Engineer: The surface our nanobody covers is a helical face of a bacterial PhoU domain-containing protein, rich in acidic residues, with some basic and nonpolar ones.

Target: MDPFPFPPDFDELVKTVHAMVDDSLNALVKQDAVLARSVCKADDRVDEINAATYERMQHVIREDPTTVDRAICMISVSRHLERIADQATNIAEDVVFMVEGEIIRHNP

Starting binder: QVQLVESGGGSVQPGESLRLSCQASGRISNLDRMAWYRQAPGKQRELVARIYDSGITRYGDSAWGRFTISRDNTRNTVYLQMTSLNVEDTAVYYCNGRDGDGDDVKGLRFYWGRGTQVTVSS

Co-folded model of the target and the binder:
């Protein structure tokens, strides 16, 4: 019945990735390059949490090797969330390009 | 203004190793994040590896366990050490840099190199 020691930042990771998905789509619909750039910046925090998750899971396994399967599963979940964040960032980068191209257009 | 120039690409056999270098014209300590991306013909550009000025690294799925990103600020260079190369690693590899420009996301700047070809042929 002992709960698995979730990484302290896991809830933040989920919320951040969820917000990145929502914001990338909103930035696309509204052609909002500022919001799109914030998605690109938010990916930094996802990278931080993923790195910290890897280190914490190594520690969890060393403290109690019977946790190895669950710790590997947690690392895998974190990496899947990271892939979702990458797609949101790709959308956001495309939005910045679309908006900047319109700004650069000549006055014909 | 930062210019990025990749080098170290070439043709190798499967299982061999290759080290890519990316030289910056400015000091790379001003760039808060450097990365390698790659693009194979007919495929989308994908992240290979990323390194922050804090030392935090991230690897794409294709690079995990095989590639290592590092940076040397005294040489203004970021490296990608690639090992256990296979045919699916054939692509143009691009260096990418980001200027953080303070706390405001409006100041983010992105720089891209022209790419270097890596070919793994059996």
């Amino acid at each position: 019945m002992d709960p698995f020691p979730f990484p302290p930042d896991f809830d933040e990771l989920v919320k951040t990735v969820h917000a990145m998905v929502d914001d990338s789509l909103n930035a696309l619909v509204k052609q909002d390059a500022v919001l799109a750039r914030s998605v690109c910046k938010a990916d930094d925090r996802v990278d931080e949490i993923n790195a910290a998750t890897y280190e914490r899971m190594q520690h969890v396994i060393r403290e109690d090797p019977t946790t190895v399967d669950r710790a590997i599963c947690m690392i895998s979940v974190s990496r899947h969330l990271e892939r979702i964040a990458d797609q949101a960032t790709n959308i956001a980068e495309d939005v910045v390009f679309m908006v900047e191209g319109e700004i650069i257009r000549h006055n014909p | 203004q930062v210019q990025l120039v990749e080098s170290g690409g070439g043709s190798v056999q499967p299982g061999e190793s290759l080290r890519l270098s990316c030289q910056a014209s400015g000091r790379i300590s001003n760039l808060d994040r450097m990365a390698w991306y790659r693009q194979a013909p007919g495929k989308q550009r994908e992240l290979v590896a990323r390194i922050y000025d804090s030392g935090i690294t991230r690897y794409g799925d294709s690079a995990w366990g095989r590639f290592t990103i590092s940076r040397d600020n005294t040489r203004n260079t970021v490296y990608l050490q690639m090992t256990s190369l296979n045919v699916e690693d054939t692509a143009v590899y691009y260096c990418n840099g980001r200027d953080g420009d303070g706390d405001d996301v409006k100041g983010l700047r992105f720089y891209w190199g022209r790419g270097t070809q890596v070919t793994v042929s059996s």

Analyst: All the structures and binding outcomes we discuss are computed, not measured. Each design modifies the incumbent, the best binder so far, and is compared with it.

Engineer: Binder R33 forms a salt bridge with target D44, and binder R58 with target D43, D47, E82 and D86. What do R33D and R58Y do?

Analyst: They bring a large predicted loss, with no reliable placement on the target. Aspartate facing an acidic patch may be repelled, though neither substitution is isolated.

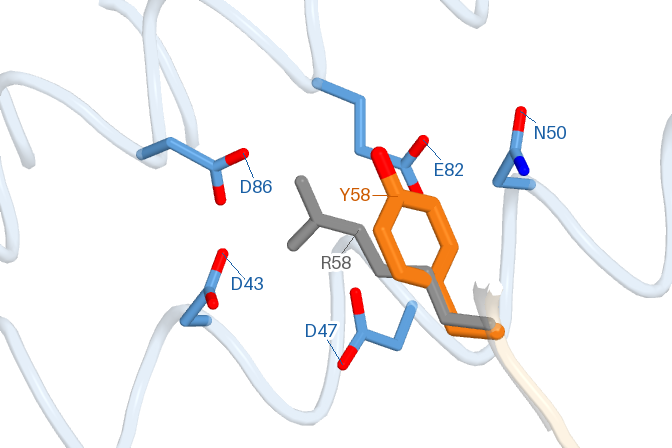
R58Y overlaid on the earlier pose near target D43, D47, E82 and D86, with the old side chain gray, the new orange and the target blue. Each close-up shows one of several predicted models, with close polar atoms joined by dashes; the description keeps to bonds found in a majority of the models.

Engineer: In CDR3, R98 pairs with target D44 but lies near the positive target K41. What about R98N?

Analyst: The modelled interface deteriorates. Asparagine makes no lasting contact, suggesting that the salt bridge outweighs the nearby repulsion.

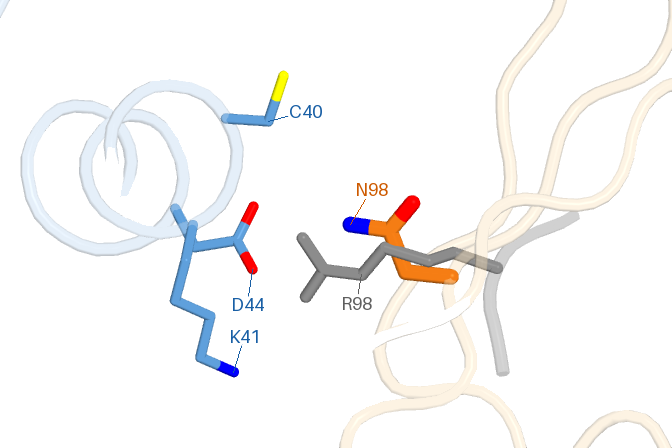
R98N beside target C40, K41 and D44.

Engineer: And R58T, at that acidic patch, with F110D, whose phenylalanine grazes target C40?

Analyst: The predicted loss is large, and the binding geometry becomes uncertain. Either lost salt bridges or a charge replacing the ring could contribute.

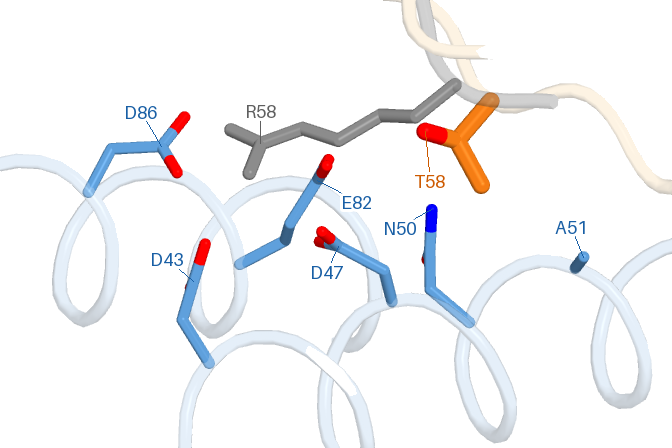
R58T near target D43, D47, E82 and D86.

Engineer: In CDR2, Y52 hydrogen-bonds to and rests against target D44 and D47, while binder L108 brushes target R37 and K41. How do Y52G and L108P fare?

Analyst: They are predicted to destabilize the complex severely, leaving no dependable arrangement. Glycine loosens a backbone and proline restricts it, so either loop may change shape.

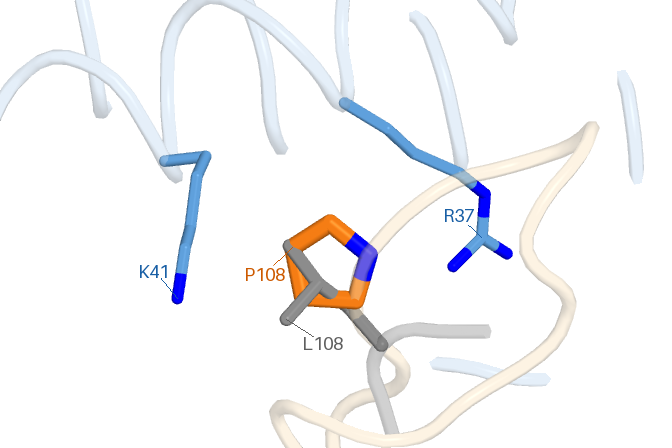
L108P beside target R37 and K41.

Engineer: What about Y52L at the same tyrosine, plus G107S at a glycine with no regular contact?

Analyst: The prediction is essentially unchanged. Leucine touches target D44 without hydrogen bonds, and binder R33 switches from target D44 to E93. The tyrosine's hydroxyl seems dispensable. The starting binder remains the incumbent.

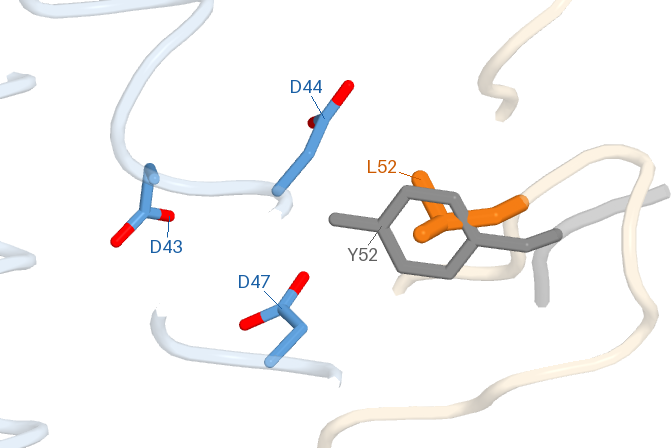
Y52L near target D43, D44 and D47.

Engineer: Binder K106 leans on target V34. What if K106R accompanies L108M, at the leucine skimming target R37 and K41?

Analyst: A predicted gain, and both carry forward. Arginine keeps the V34 contact, while methionine packs against target R37 and K41 and makes a backbone hydrogen bond with R37. Its flexible chain may suit their hydrocarbon stems, but the credit belongs to the pair.

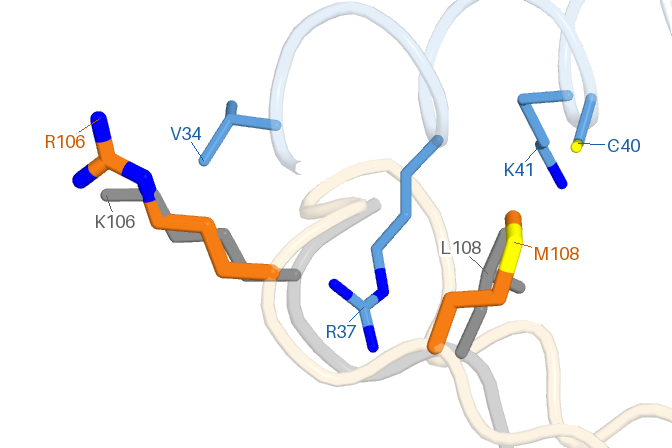
L108M and K106R with target V34, R37, C40 and K41.

Engineer: How about Y52K, facing target D44 and D47, with V105Q, whose valine lies against target R37, S38 and K41?

Analyst: This design is predicted to destabilize the complex. Lysine bridges to both aspartates, but glutamine only skims the target, and binder R106 leaves target V34. Lost CDR3 packing may outweigh the new charge pairing.

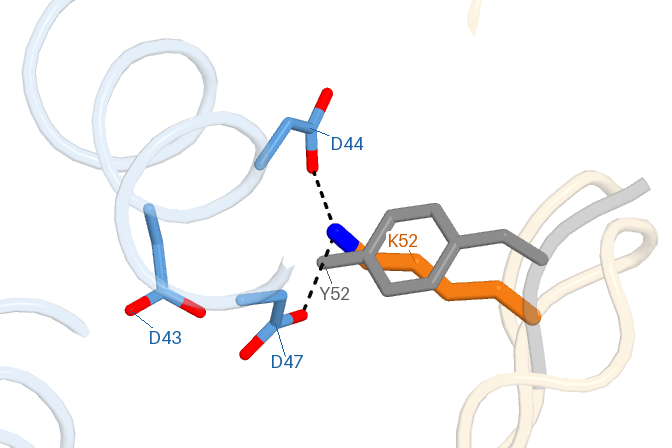
Y52K near target D43, D44 and D47.

Engineer: Binder R50 bridges to target D43 and D47. What happens with R50G?

Analyst: The prediction holds level, and the incumbent stays. Glycine makes no steady contact, and binder R33 loses target D44. Binder R98 gains a hydrogen bond to the target's C40 backbone, which may compensate.

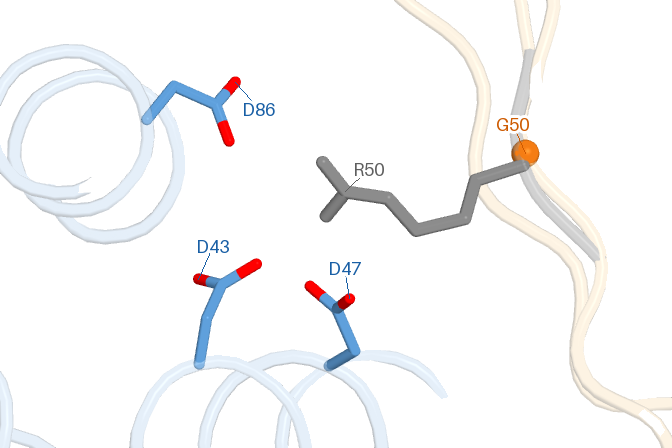
R50G near target D43, D47 and D86.

Engineer: What of Y52D, again facing those aspartates, with I56Y, whose isoleucine touches target E48?

Analyst: The result is a predicted loss. The aspartate disengages, plausibly through repulsion, although the new tyrosine settles against target D47 and A51. Their separate effects are unknown.

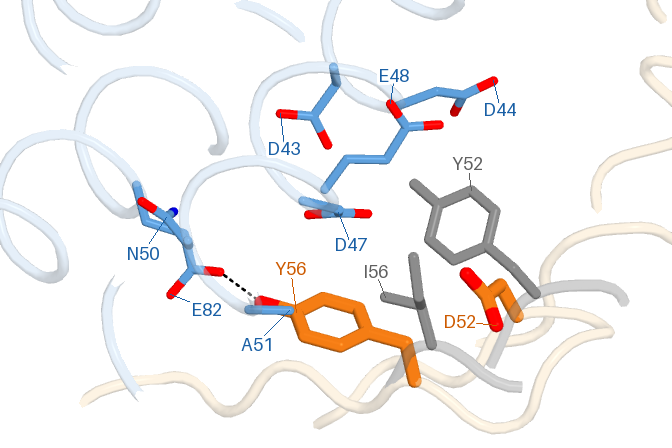
I56Y and Y52D near target D44, D47, E48 and A51.

Engineer: Take R98L, at the bridge to target D44, with M108I, at the methionine against target R37 and K41.

Analyst: The modelled interface deteriorates. Isoleucine keeps the methionine's contacts, and leucine meets target C40 and K41. The missing salt bridge is a plausible cause, though some packing elsewhere also disappears.

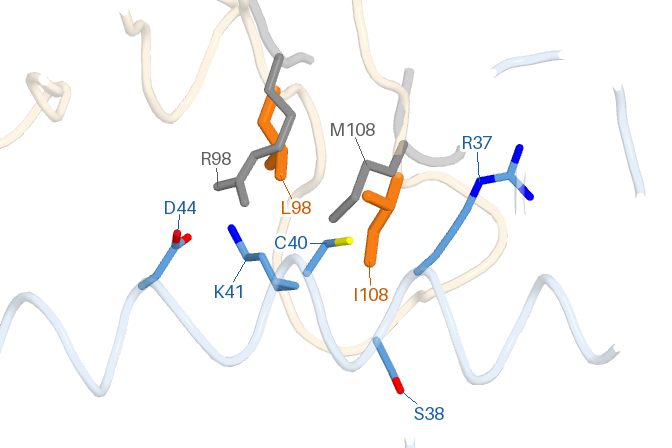
M108I and R98L with target R37, C40, K41 and D44.

Engineer: Binder R58 currently bridges to target D47, E82 and D86. What does R58V do alone?

Analyst: It is predicted to stabilize the complex and joins the incumbent. Valine retains packing against target D47 and E82, while binder R33 and R50 gain bridges to target D43 and D86, respectively. Neighboring arginines apparently take over the charge pairing, so losing R58 need not explain the earlier losses.

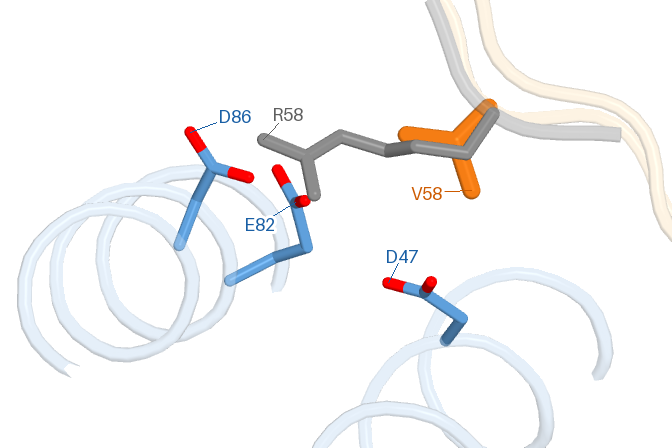
R58V beside target D47, E82 and D86.

Engineer: And V58I, at that valine, with Y52N, at the tyrosine bonded to target D44 and D47?

Analyst: There is little predicted difference, so neither is kept. Isoleucine packs as valine does. Asparagine loses contact, perhaps offset by binder R33 reaching target D47.

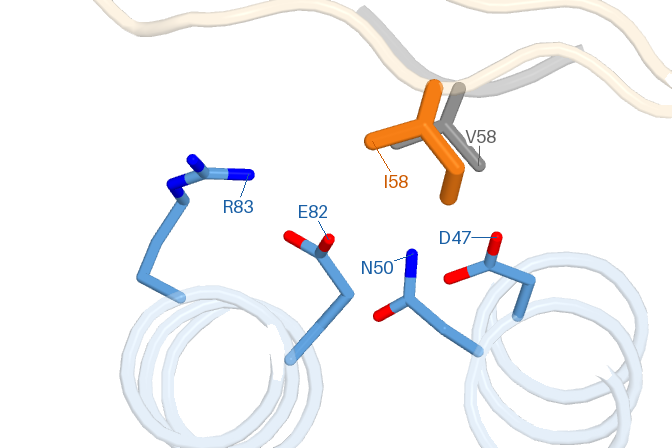
V58I near target D47, N50, E82 and R83.

Engineer: Binder F110 now nestles against target C40, E93 and V96. What about F110H?

Analyst: The modelled interface deteriorates sharply, with no trustworthy docking. Histidine is smaller and more polar, suggesting that this spot prefers a hydrophobic ring.

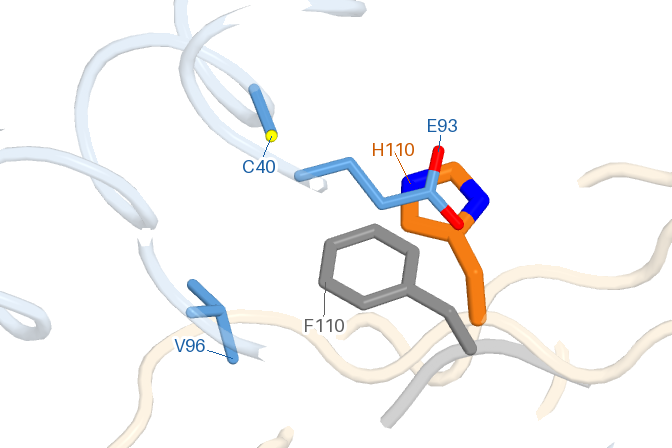
F110H overlaid on the earlier pose beside target C40, E93 and V96.

Engineer: In CDR1, D32 sits near the like-charged target D44, while binder D99 has no stable target partner. What follows from D32H and D99S?

Analyst: The modelled interface improves, making this the incumbent. Histidine hydrogen-bonds to target D44, and binder R33 adds a bridge to target D47. Removing negative charge near an acidic surface probably helps, and both substitutions do that.

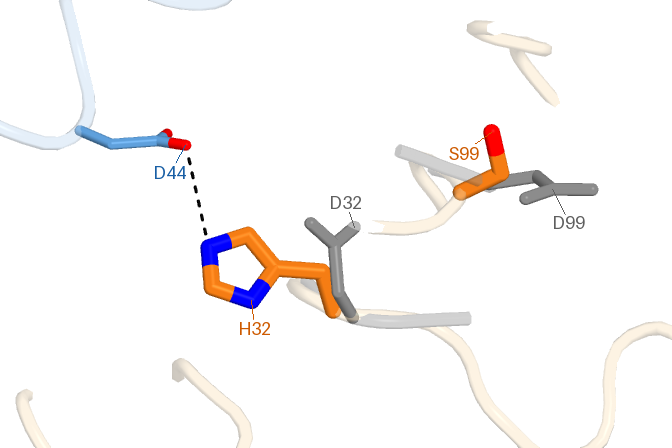
D32H and D99S with target D44.

Engineer: Binder Y59 makes a backbone hydrogen bond with target R79, and binder G102 just reaches target K41. How do Y59F and G102L compare?

Analyst: They come out about even in the prediction and are not retained. Phenylalanine preserves the bond, and leucine makes a backbone bond with target K41. Such bonds may depend little on the side chain.

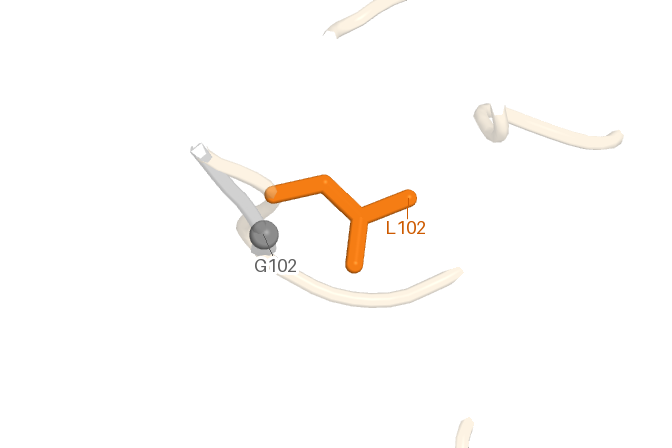
G102L, with no target residue close enough to draw.

Engineer: Binder R98 bonds to target D44 and the C40 backbone, and binder F110 covers target C40, E93 and V96. What about R98W with F110N?

Analyst: That gives a predicted loss. Tryptophan touches target C40 and hydrogen-bonds to target E93, while asparagine merely grazes target I104. These contacts probably cannot replace the salt bridge and phenyl packing.

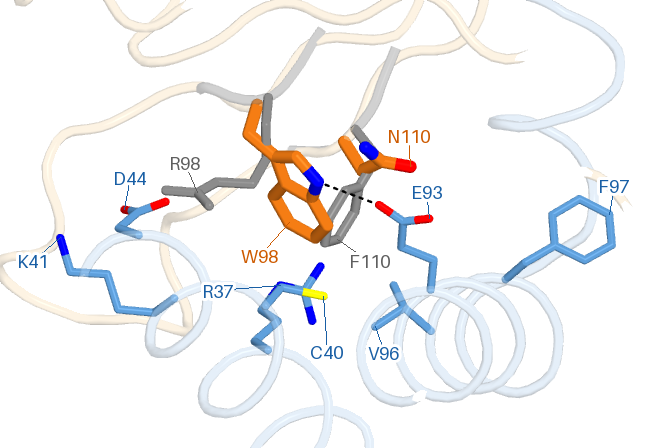
R98W and F110N near target C40, D44, E93 and V96.

Engineer: Binder R50 now bridges to target D43, D47, E82 and D86, and binder Y59 still bonds to target R79. What do R50N and Y59W do?

Analyst: The prediction scarcely moves, so the incumbent stands. Asparagine only brushes target D47, tryptophan has no lasting contact, and binder R33 loses its bridges. The contacts do not explain this tolerance.

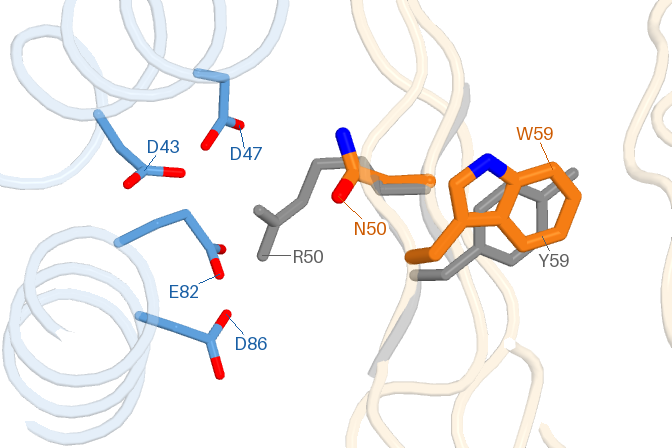
R50N and Y59W near target D43, D47, E82 and D86.

Engineer: Which design is best overall?

Analyst: The one carrying D32H, R58V, D99S, K106R and L108M, a large predicted gain over the start, with a confidently modelled interface.

Final binder: QVQLVESGGGSVQPGESLRLSCQASGRISNLHRMAWYRQAPGKQRELVARIYDSGITVYGDSAWGRFTISRDNTRNTVYLQMTSLNVEDTAVYYCNGRSGDGDDVRGMRFYWGRGTQVTVSS

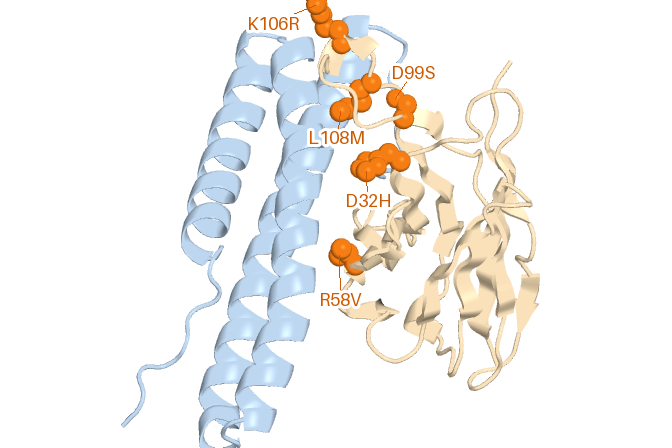
The final complex, with the target pale blue, the binder pale orange and substituted side chains as orange spheres.

Engineer: What does this target want from a binder?

Analyst: The clearest predicted preferences are in CDR3: arginine at 98, reaching target D44 and the C40 backbone, and phenylalanine at 110, against target C40, E93 and V96. Paired substitutions also favor packing along target V34, R37 and K41, supplied by binder V105, R106 and M108.

Over the acidic patch, the predictions favor a mixture of binder side chains: positive R33, hydrogen-bonding H32 and a compact hydrophobe at 58, though only 58 is changed alone. More salt bridges are not automatically better, as binder R50 is replaceable. Binder position 52 accepts tyrosine, leucine or asparagine. Framework D61 pairs with target R79 and R83, and framework W64 rests on target Y54 and R79, but their importance is untested.

The predictions argue against polar replacements at binder position 110 and against removing R98. Less certainly, because these come in pairs, they disfavor aspartate at 33, glycine or charge at 52, glutamine at 105 and proline at 108.